# Side-chain swaps in a nanobody modelled against a DNA methyltransferase

A helical methionine, lying against both CDR1 and CDR2 of the starting nanobody, marked the site studied here. The target was a class I SAM-dependent DNA methyltransferase from Gammaproteobacteria, or possibly one domain of it.

Target: MTSPLKRKHELSVMNVFISRLKKAAEGKGKRFIGVPLDGQDAWLGADCFMTEGSRFAIAEFKYEESDIRSEKKKRRRLAMCKALRGDMTRLSEHLACHLIAWSIPDEKRTIVLNGYAHEVCNAQIWGEQNGLDDKAYPDPRYEDQLFIDEFLSGNMGLTFEDFEAYISWLSDFEDSGTGSIELLIENPNEDAIGALEFTSLGKLKVWMDNNPPRPTPPRSSSSSGPSFGP

Starting nanobody: QVQLVESGGGLVQAGGSLRLSCAASGRIFSNYIMGWFRQAPGKERDIVAAIGQIFNPTYYADSVKGRFTISRDNAKNTVYLQMNSLKPEDTAVYYCNAFVVLGRGRFRFLSWGQGTQVTVSS

Predicted starting complex, target first:
């Protein structure tokens, strides 16, 4: 590639990743919901909510690695970083479900992901006087396909109860009090037009329980190649 | 693949001390929590102490708080468990492991070693 793009295409990085995860989830017979968190990112520290039905996560998207620095503008993130320092349980929950993603300017524009705190909760972002480690923790940085495989295998994300508890804890850094995730999703019914609105995670969960996904027909796993006998 | 090797166990009188070591054969990714577990005869394997690699946050089971201390030496890929004021009920095989949390009380473990026997006589 002889010349990089001139603009910061973070929404395109998000769209590409979510499209890939959705296709992979549906290929495994799972209903994927991945939607922006419009206007809620100040208290959540994430652009996007995602679930394949049993595992839940939030992610911040950046165009490239250098754009991670812009997280310093979100002062509530420093408070979260400091709170994670003293709380093994919350750190563990965070690393399982709270991600940051960006693209690498290589030929295929690889998308990579890591735990949000691994990339953001350090002195290069916040300065040395905040008691954080000197540098980011770049291991592991998952390429998108590996992350997708881990997420769909149940090795990333939190179950609903644990995710709801994490989000509730995260809302404690917001002045307005009771943080509830609001969601607007495409109505998954084939004959329906419009969107579904949820004022809380609990309402989404009730809806999901009452509307189990239809089984996706199995893909053909056999090739139709010629058969050669003896 | 990374192996974890426990050492430092032995026989000690009640009130005594032991220091356990857990050496890793290679690099363990920073998202793993390092922990000590124990299994007494006829009982399940229970978490004893854990330490995170980012910020070094610690966890201790209630039965060992104030008596046991977990620590890390990154340069040596080694985790230690300092056990003081030992009691007969601390008698168990002690294991170390690295893990990620998948939910309440649900861990994905890297690999289990042979463990090291700790016996506390009254």
């Amino acid at each position: 590639m002889t010349s990089p793009l001139k603009r910061k295409h973070e929404l395109s990085v998000m769209n590409v990743f979510i499209s890939r995860l959705k296709k992979a989830a549906e290929g495994k017979g799972k209903r994927f919901i991945g939607v922006p968190l419009d206007g809620q990112d100040a208290w959540l520290g994430a652009d996007c909510f995602m679930t394949e039905g049993s595992r839940f996560a939030i992610a911040e998207f950046k165009y490239e690695e250098s754009d991670i620095r812009s997280e310093k503008k979100k002062r509530r993130r420093l408070a979260m970083c400091k709170a994670l320092r003293g709380d093994m349980t919350r750190l563990s929950e965070h690393l399982a479900c709270h991600l940051i993603a960006w693209s690498i300017p290589d030929e295929k524009r690889t998308i990579v992901l890591n735990g949000y705190a691994h990339e953001v909760c350090n002195a290069q972002i916040w300065g040395e006087q905040n008691g954080l480690d000197d540098k980011a923790y770049p291991d592991p940085r998952y390429e998108d396909q590996l992350f997708i495989d881990e997420f769909l295998s149940g090795n990333m994300g939190l179950t609903f109860e644990d995710f709801e508890a994490y989000i509730s804890w995260l809302s404690d850094f917001e002045d307005s009090g009771t943080g509830s995730i609001e969601l607007l999703i495409e109505n998954p019914n084939e004959d329906a037009i419009g969107a579904l609105e949820f004022t809380s995670l609990g309402k989404l969960k009730v809806w999901m329980d009452n509307n189990p996904p239809r089984p996706t027909p199995p893909r053909s796993s056999s090739s139709s190649g010629p058969s050669f006998g003896p | 693949q990374v192996q974890l090797v426990e050492s430092g166990g032995g026989l000690v009188q009640a009130g005594g001390s032991l220091r356990l070591s857990c050496a890793a054969s290679g690099r363990i990714f920073s998202n793993y929590i390092m922990g000590w577990f124990r299994q007494a005869p006829g009982k399940e394997r229970d978490i004893v102490a854990a330490i995170g690699q980012i910020f070094n946050p610690t966890y201790y089971a209630d039965s060992v708080k104030g008596r046991f201390t977990i620590s890390r030496d990154n340069a040596k890929n080694t985790v230690y468990l300092q056990m003081n004021s030992l009691k007969p009920e601390d008698t168990a095989v002690y294991y170390c492991n690295a893990f990620v949390v998948l939910g309440r009380g649900r861990f994905r473990f890297l690999s289990w070693g042979q463990g090291t026997q700790v016996t506390v006589s009254s």

All structures and outcomes came from computation, with no affinity measured. Numbering is sequential along each chain and follows no antibody scheme. Each mutant was built from and compared with the best design so far, called the reference, and only improvements were carried forward. Swaps always concern nanobody residues, and their contact partners belong to the target.

## I51V+F55I+G103A

Phe55 in CDR2 lay against Leu84, Arg85, Leu91, Cys121 and Leu132, while Ile51 grazed Met88 and Gly103 grazed Asp162. Our calculations indicated that these swaps strongly disfavored complex formation. No reliable pose emerged. Isoleucine may have filled the largely hydrophobic pocket less well than a ring, although the swaps were not separated.

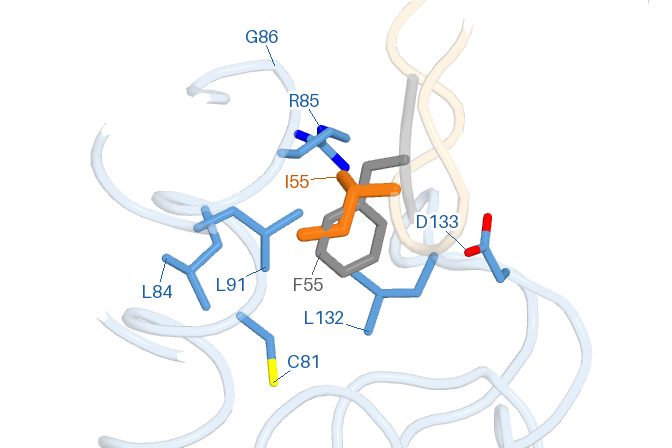
F55I near target Leu84, Leu91 and Leu132, with the old side chain gray, the new one orange and target residues blue. Dashes in these pictures mark polar contacts in a single prediction; the text counts only contacts that most of the models share.

## P57D+V101A+F107Y

Pro57 rested on Met88 and Leu91, Val101 on Ser92, and Phe107 had no stable partner. This mutant was predicted to bind more tightly and became the reference. In a shifted pose, Asp57 hydrogen-bonded to the Gly86 backbone and the Ala101 backbone to Ser92, while Tyr107 stayed free. These bonds plausibly helped anchor both loops.

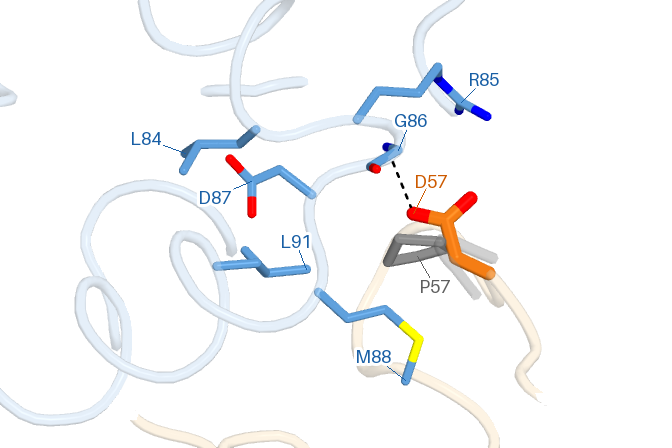
P57D beside target Gly86, Met88 and Leu91.

## R104G

Arg104 in CDR3 had no lasting contact in the new reference. We would expect this mutant to bind on par with it. Glycine was equally unengaged, suggesting that the side chain was dispensable here.

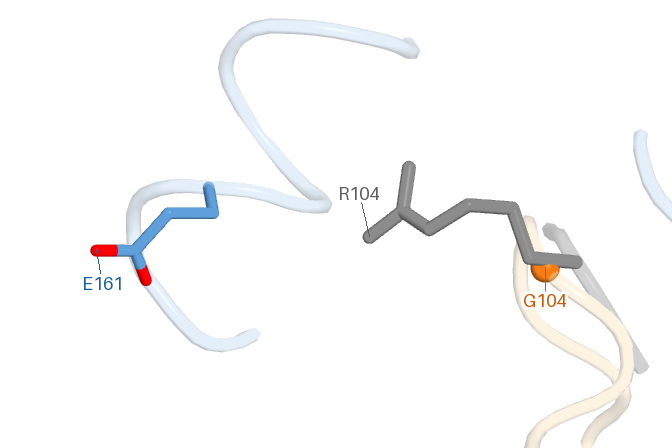
R104G near target Glu161.

## A50G+L102D+R106K

Ala50 brushed Met88, Leu102 lay against Asp162, and Arg106 formed a salt bridge with that aspartate. The calculations indicated that the swaps disfavored binding. The pose moved, and Asp102 paired with Arg55, but Lys106 held no partner. The new ion pair may not have repaid the loss of the old one.

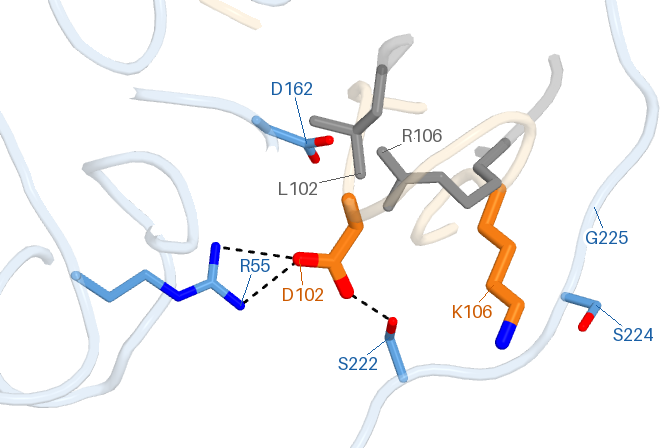
L102D and R106K near target Arg55 and Asp162, with the old binder laid onto the new pose.

## I33D+F55L+L102M

Ile33 covered Met88 and Ser92, Phe55 occupied its pocket, and Leu102 met Asp162. Predicted binding was far looser than the reference's, with no dependable pose. A charge against Met88 and the loss of the Phe55 ring were both plausible causes.

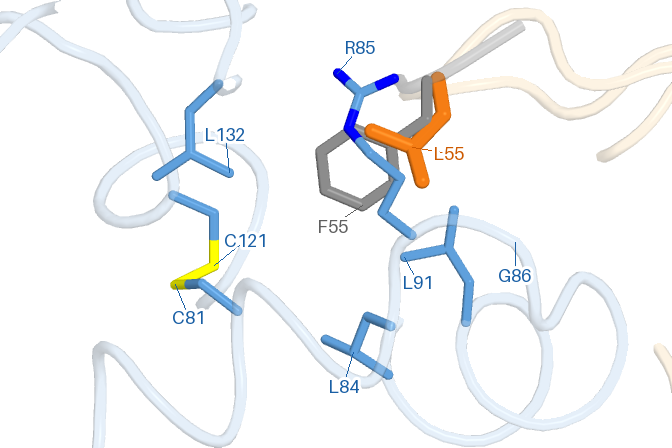
F55L near target Leu84, Leu91 and Leu132, with the mutant laid onto the earlier pose.

## F29K+N31W+R106F

Phe29 sat on Pro140 and Tyr142, Asn31 touched Leu95 and hydrogen-bonded to Tyr142, and Arg106 paired with Asp162. We would expect much weaker binding from this mutant, which could not be placed with confidence. Tryptophan may have crowded the CDR1 contact, and phenylalanine could not replace a salt bridge.

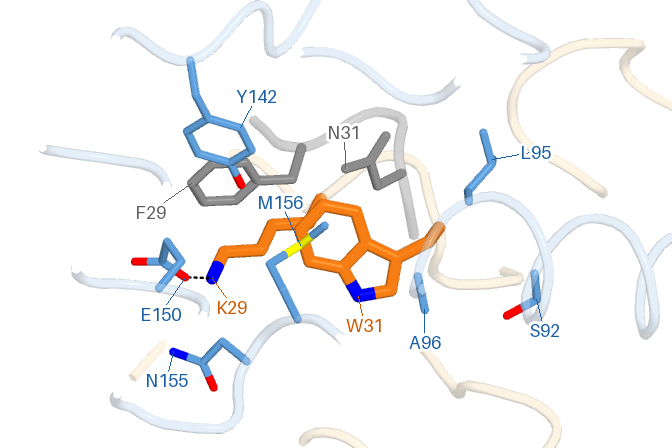
N31W and F29K near target Leu95, Tyr142 and Glu150.

## D57E+L102V+L110I

Asp57 engaged the Gly86 backbone and Met88, Leu102 touched Asp162, and Leu110 skimmed Asn155. The set was computed to be neutral toward complex formation. Glu57 lay against Gly86 and Met88 without the hydrogen bond, Val102 made only glancing contacts, and Ile110 none that lasted. New bonds from Ser30 to Asp139 and Gln53 to Ser92 may have compensated.

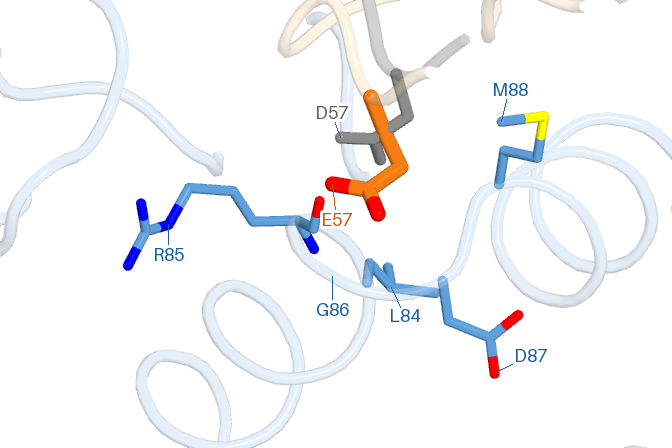
D57E beside target Gly86 and Met88.

## Q53S

Gln53 in CDR2 leaned on Leu91 and Leu95. Serine produced tighter predicted binding and was carried forward. It hydrogen-bonded to His118 and touched Tyr137, while neighboring Phe55 regained Cys121 but lost Leu91. A short hydroxyl side chain apparently suited this polar spot better than a long amide.

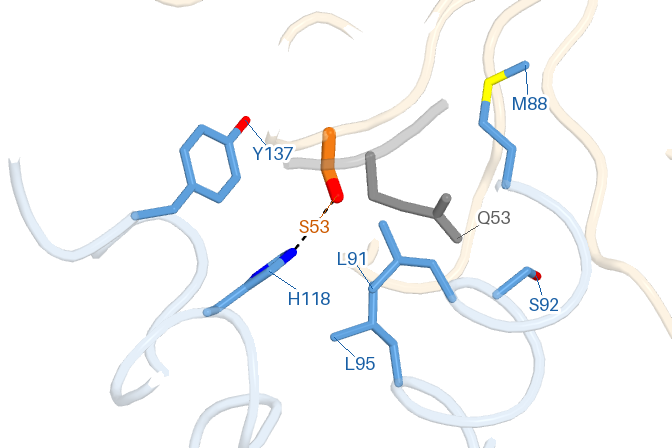
Q53S among target Leu91, Leu95, His118 and Tyr137.

## F29Y+I54V+R108W

Phe29 now contacted Tyr142, Leu146 and Glu150. Ile54 nestled among Leu91, Ala117, His118 and Tyr137, and Arg108 grazed Gly154 and Asn155. Binding was expected to be far weaker than the reference's. Tyr29 retreated to Pro140 and Tyr142, Val54 no longer reached Ala117, and Trp108 only brushed Arg55. Poorer hydrophobic packing probably contributed, though no swap could be singled out.

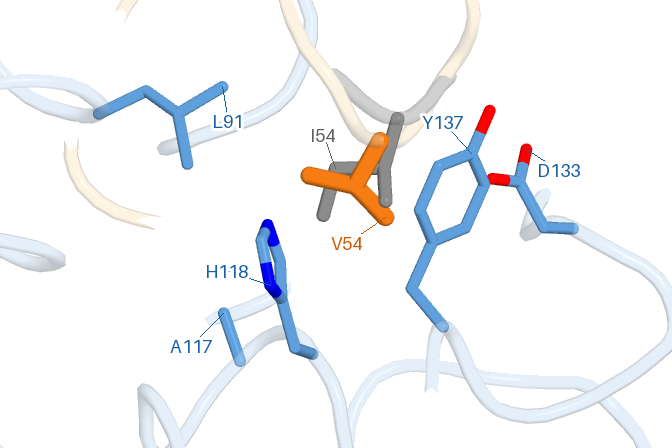
I54V among target Leu91, Ala117, His118 and Tyr137.

## F29P

This swap removed the ring lying on Tyr142, Leu146 and Glu150. Our calculations indicated a neutral effect. Proline merely skimmed Pro140 and Tyr142, and the contacts did not explain why that loss was tolerated.

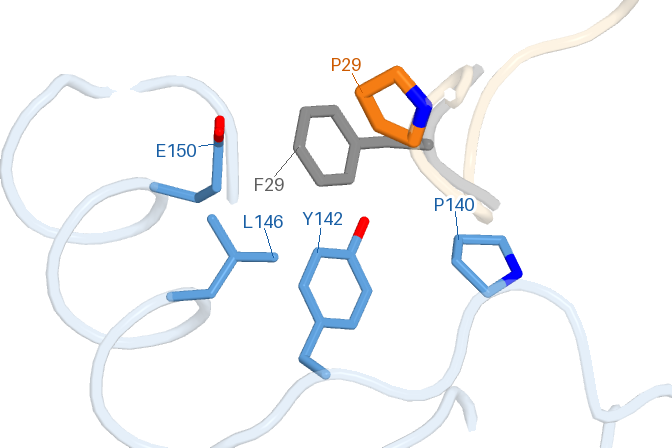
F29P near target Pro140, Tyr142, Leu146 and Glu150.

## D57S+T58L+Y59P

Asp57 held the Gly86 backbone, and Thr58 and Tyr59 lay at the edge of Met88. The mutant gave looser predicted binding. Ser57 lost the hydrogen bond, Leu58 found no partner, and Pro59 settled on Met88. Since the earlier Glu57 mutant had tolerated losing that bond, reduced packing or a proline-constrained backbone may have mattered more.

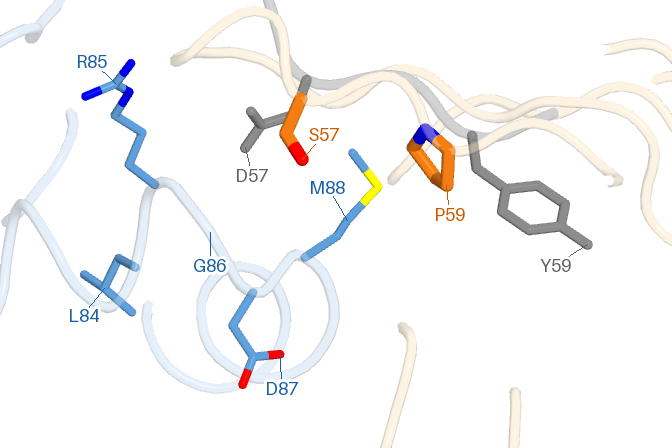
D57S and Y59P near target Arg85, Gly86 and Met88.

## I28L+I33V+R104G

Ile28 had no stable contact, Ile33 covered Met88 and Ser92, and Arg104 formed a salt bridge with Asp162 in this reference. Binding was expected to be stronger, so all these swaps were kept. The pose shifted, and Leu28 spread over Pro140, Tyr142, Leu146 and Glu150 as Phe29 withdrew. Val33 retained Met88, and Gly104 gave up the salt bridge. The repacking of CDR1 was the likeliest source of the gain.

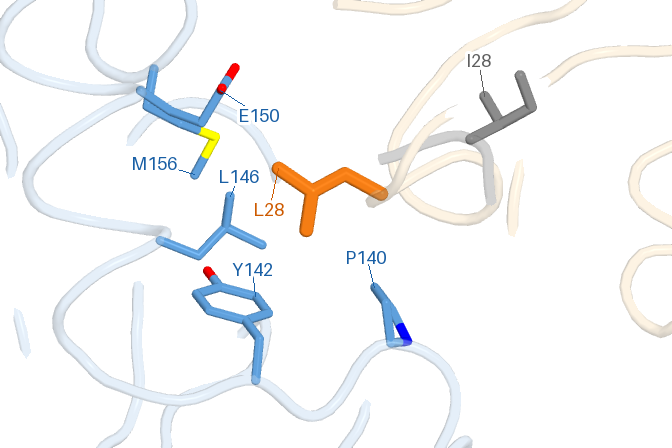
I28L near target Pro140, Tyr142, Leu146 and Glu150.

## F99L

Phe99 in CDR3 made only a faint contact with Ser92. The swap was calculated to disfavor complex formation strongly. Leu99 gained a backbone hydrogen bond to Ser92, but Val100 left Ala96 and Arg108 lost its bond to the Asn155 backbone. The ring may have supported the shape of CDR3, as its own contact could hardly explain so large an effect.

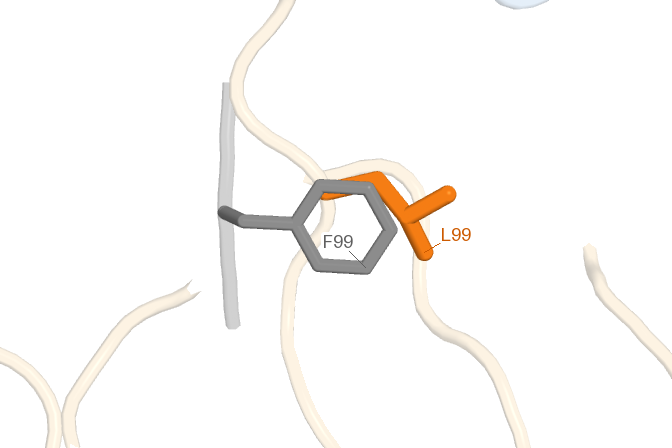
F99L, with no target residue close enough to be drawn.

## F29P beside Leu28

In the current reference, Phe29 had no persistent partner. Proline this time produced looser predicted binding. It grazed Tyr142, Glu150 and Met156, while Leu28 lost Pro140, Tyr142 and Leu146. Its rigid backbone probably displaced Leu28, a cost it could not have incurred when position 28 was unengaged.

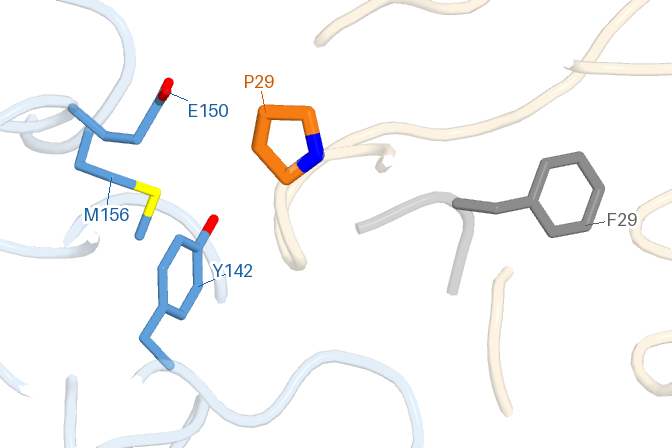
F29P near target Tyr142, Glu150 and Met156, with the old binder laid onto the new pose.

## F29P+G52A+N56D

Phe29 and Asn56 lacked stable contacts, and Gly52 brushed Met88. We would expect this mutant to bind far more weakly than the reference. Ala52 pressed on Met88, Asp56 remained free, and Leu28 lost the same partners as with F29P alone. The larger decline suggested an added cost in CDR2, perhaps from restricting the backbone at Gly52.

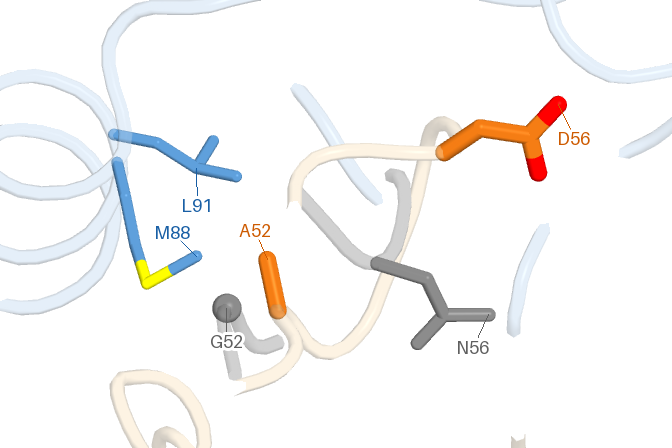
G52A and N56D near target Met88 and Leu91.

## L28M+N31M+L102V

Leu28 covered Pro140, Tyr142, Leu146 and Glu150, Asn31 touched Leu95, and Leu102 met Asp162. Our calculations indicated that these swaps favored complex formation, and they were retained. Met28 left Pro140 but added Phe147 and Met156, Met31 reached Leu95, Gly115, Tyr142 and Met156, and Val102 touched both Glu93 and Asp162. The flexible methionines probably filled this largely hydrophobic surface more completely, though their effects were not isolated.

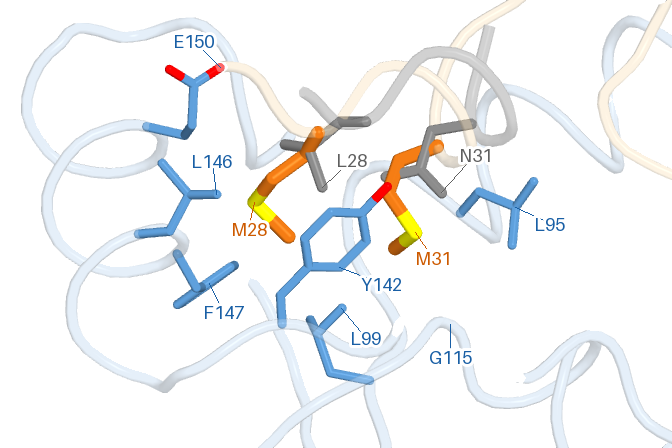
L28M and N31M near target Leu95, Tyr142, Leu146 and Phe147.

## What the predictions favored at this site

The last mutant was the best overall, with a confidently modelled interface and far stronger predicted binding than the start. It carried I28M, N31M, I33V, Q53S, P57D, V101A, L102V, R104G and F107Y.

Final nanobody: QVQLVESGGGLVQAGGSLRLSCAASGRMFSMYVMGWFRQAPGKERDIVAAIGSIFNDTYYADSVKGRFTISRDNAKNTVYLQMNSLKPEDTAVYYCNAFVAVGGGRYRFLSWGQGTQVTVSS

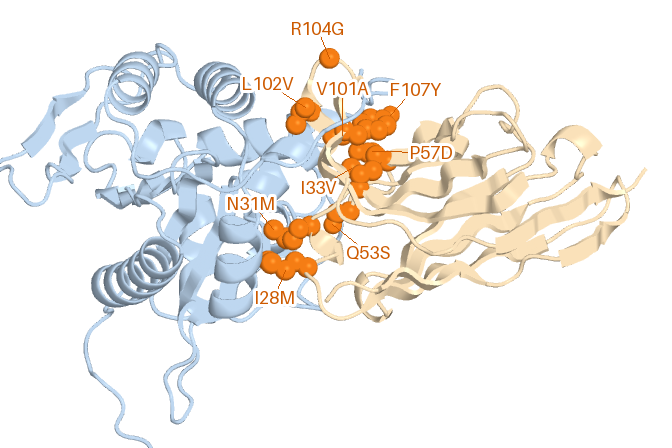
The final complex, with the target pale blue, the binder pale orange and side chains that differ from the start shown as orange spheres.

The predictions favored hydrophobic anchors from both CDR1 and CDR2. Flexible nonpolar side chains at 28 and 31 suited the target surface around Leu95, Tyr142, Leu146 and Met156, and a small aliphatic residue at 33 covered Met88. Ile54 filled the space by Ala117 and Tyr137, and Phe55 the pocket lined by Leu84, Leu91 and Leu132.

Around these anchors, the models favored a small hydrogen-bonding residue at 53 for His118, an acidic residue at 57 beside Gly86, and arginine at 106 for Asp162. In CDR3, position 104 needed no side chain, whereas Phe99 was best kept. In the final model, Phe99 and Tyr107 both lay against the target's Phe228.

The clearest things to avoid were leucine at 99 and proline at 29 once position 28 was engaged. Replacing Phe55 or Arg106, shortening Ile54, and placing a charge at 33 or tryptophan at 31 also accompanied weaker predicted binding, though only in combination with other swaps.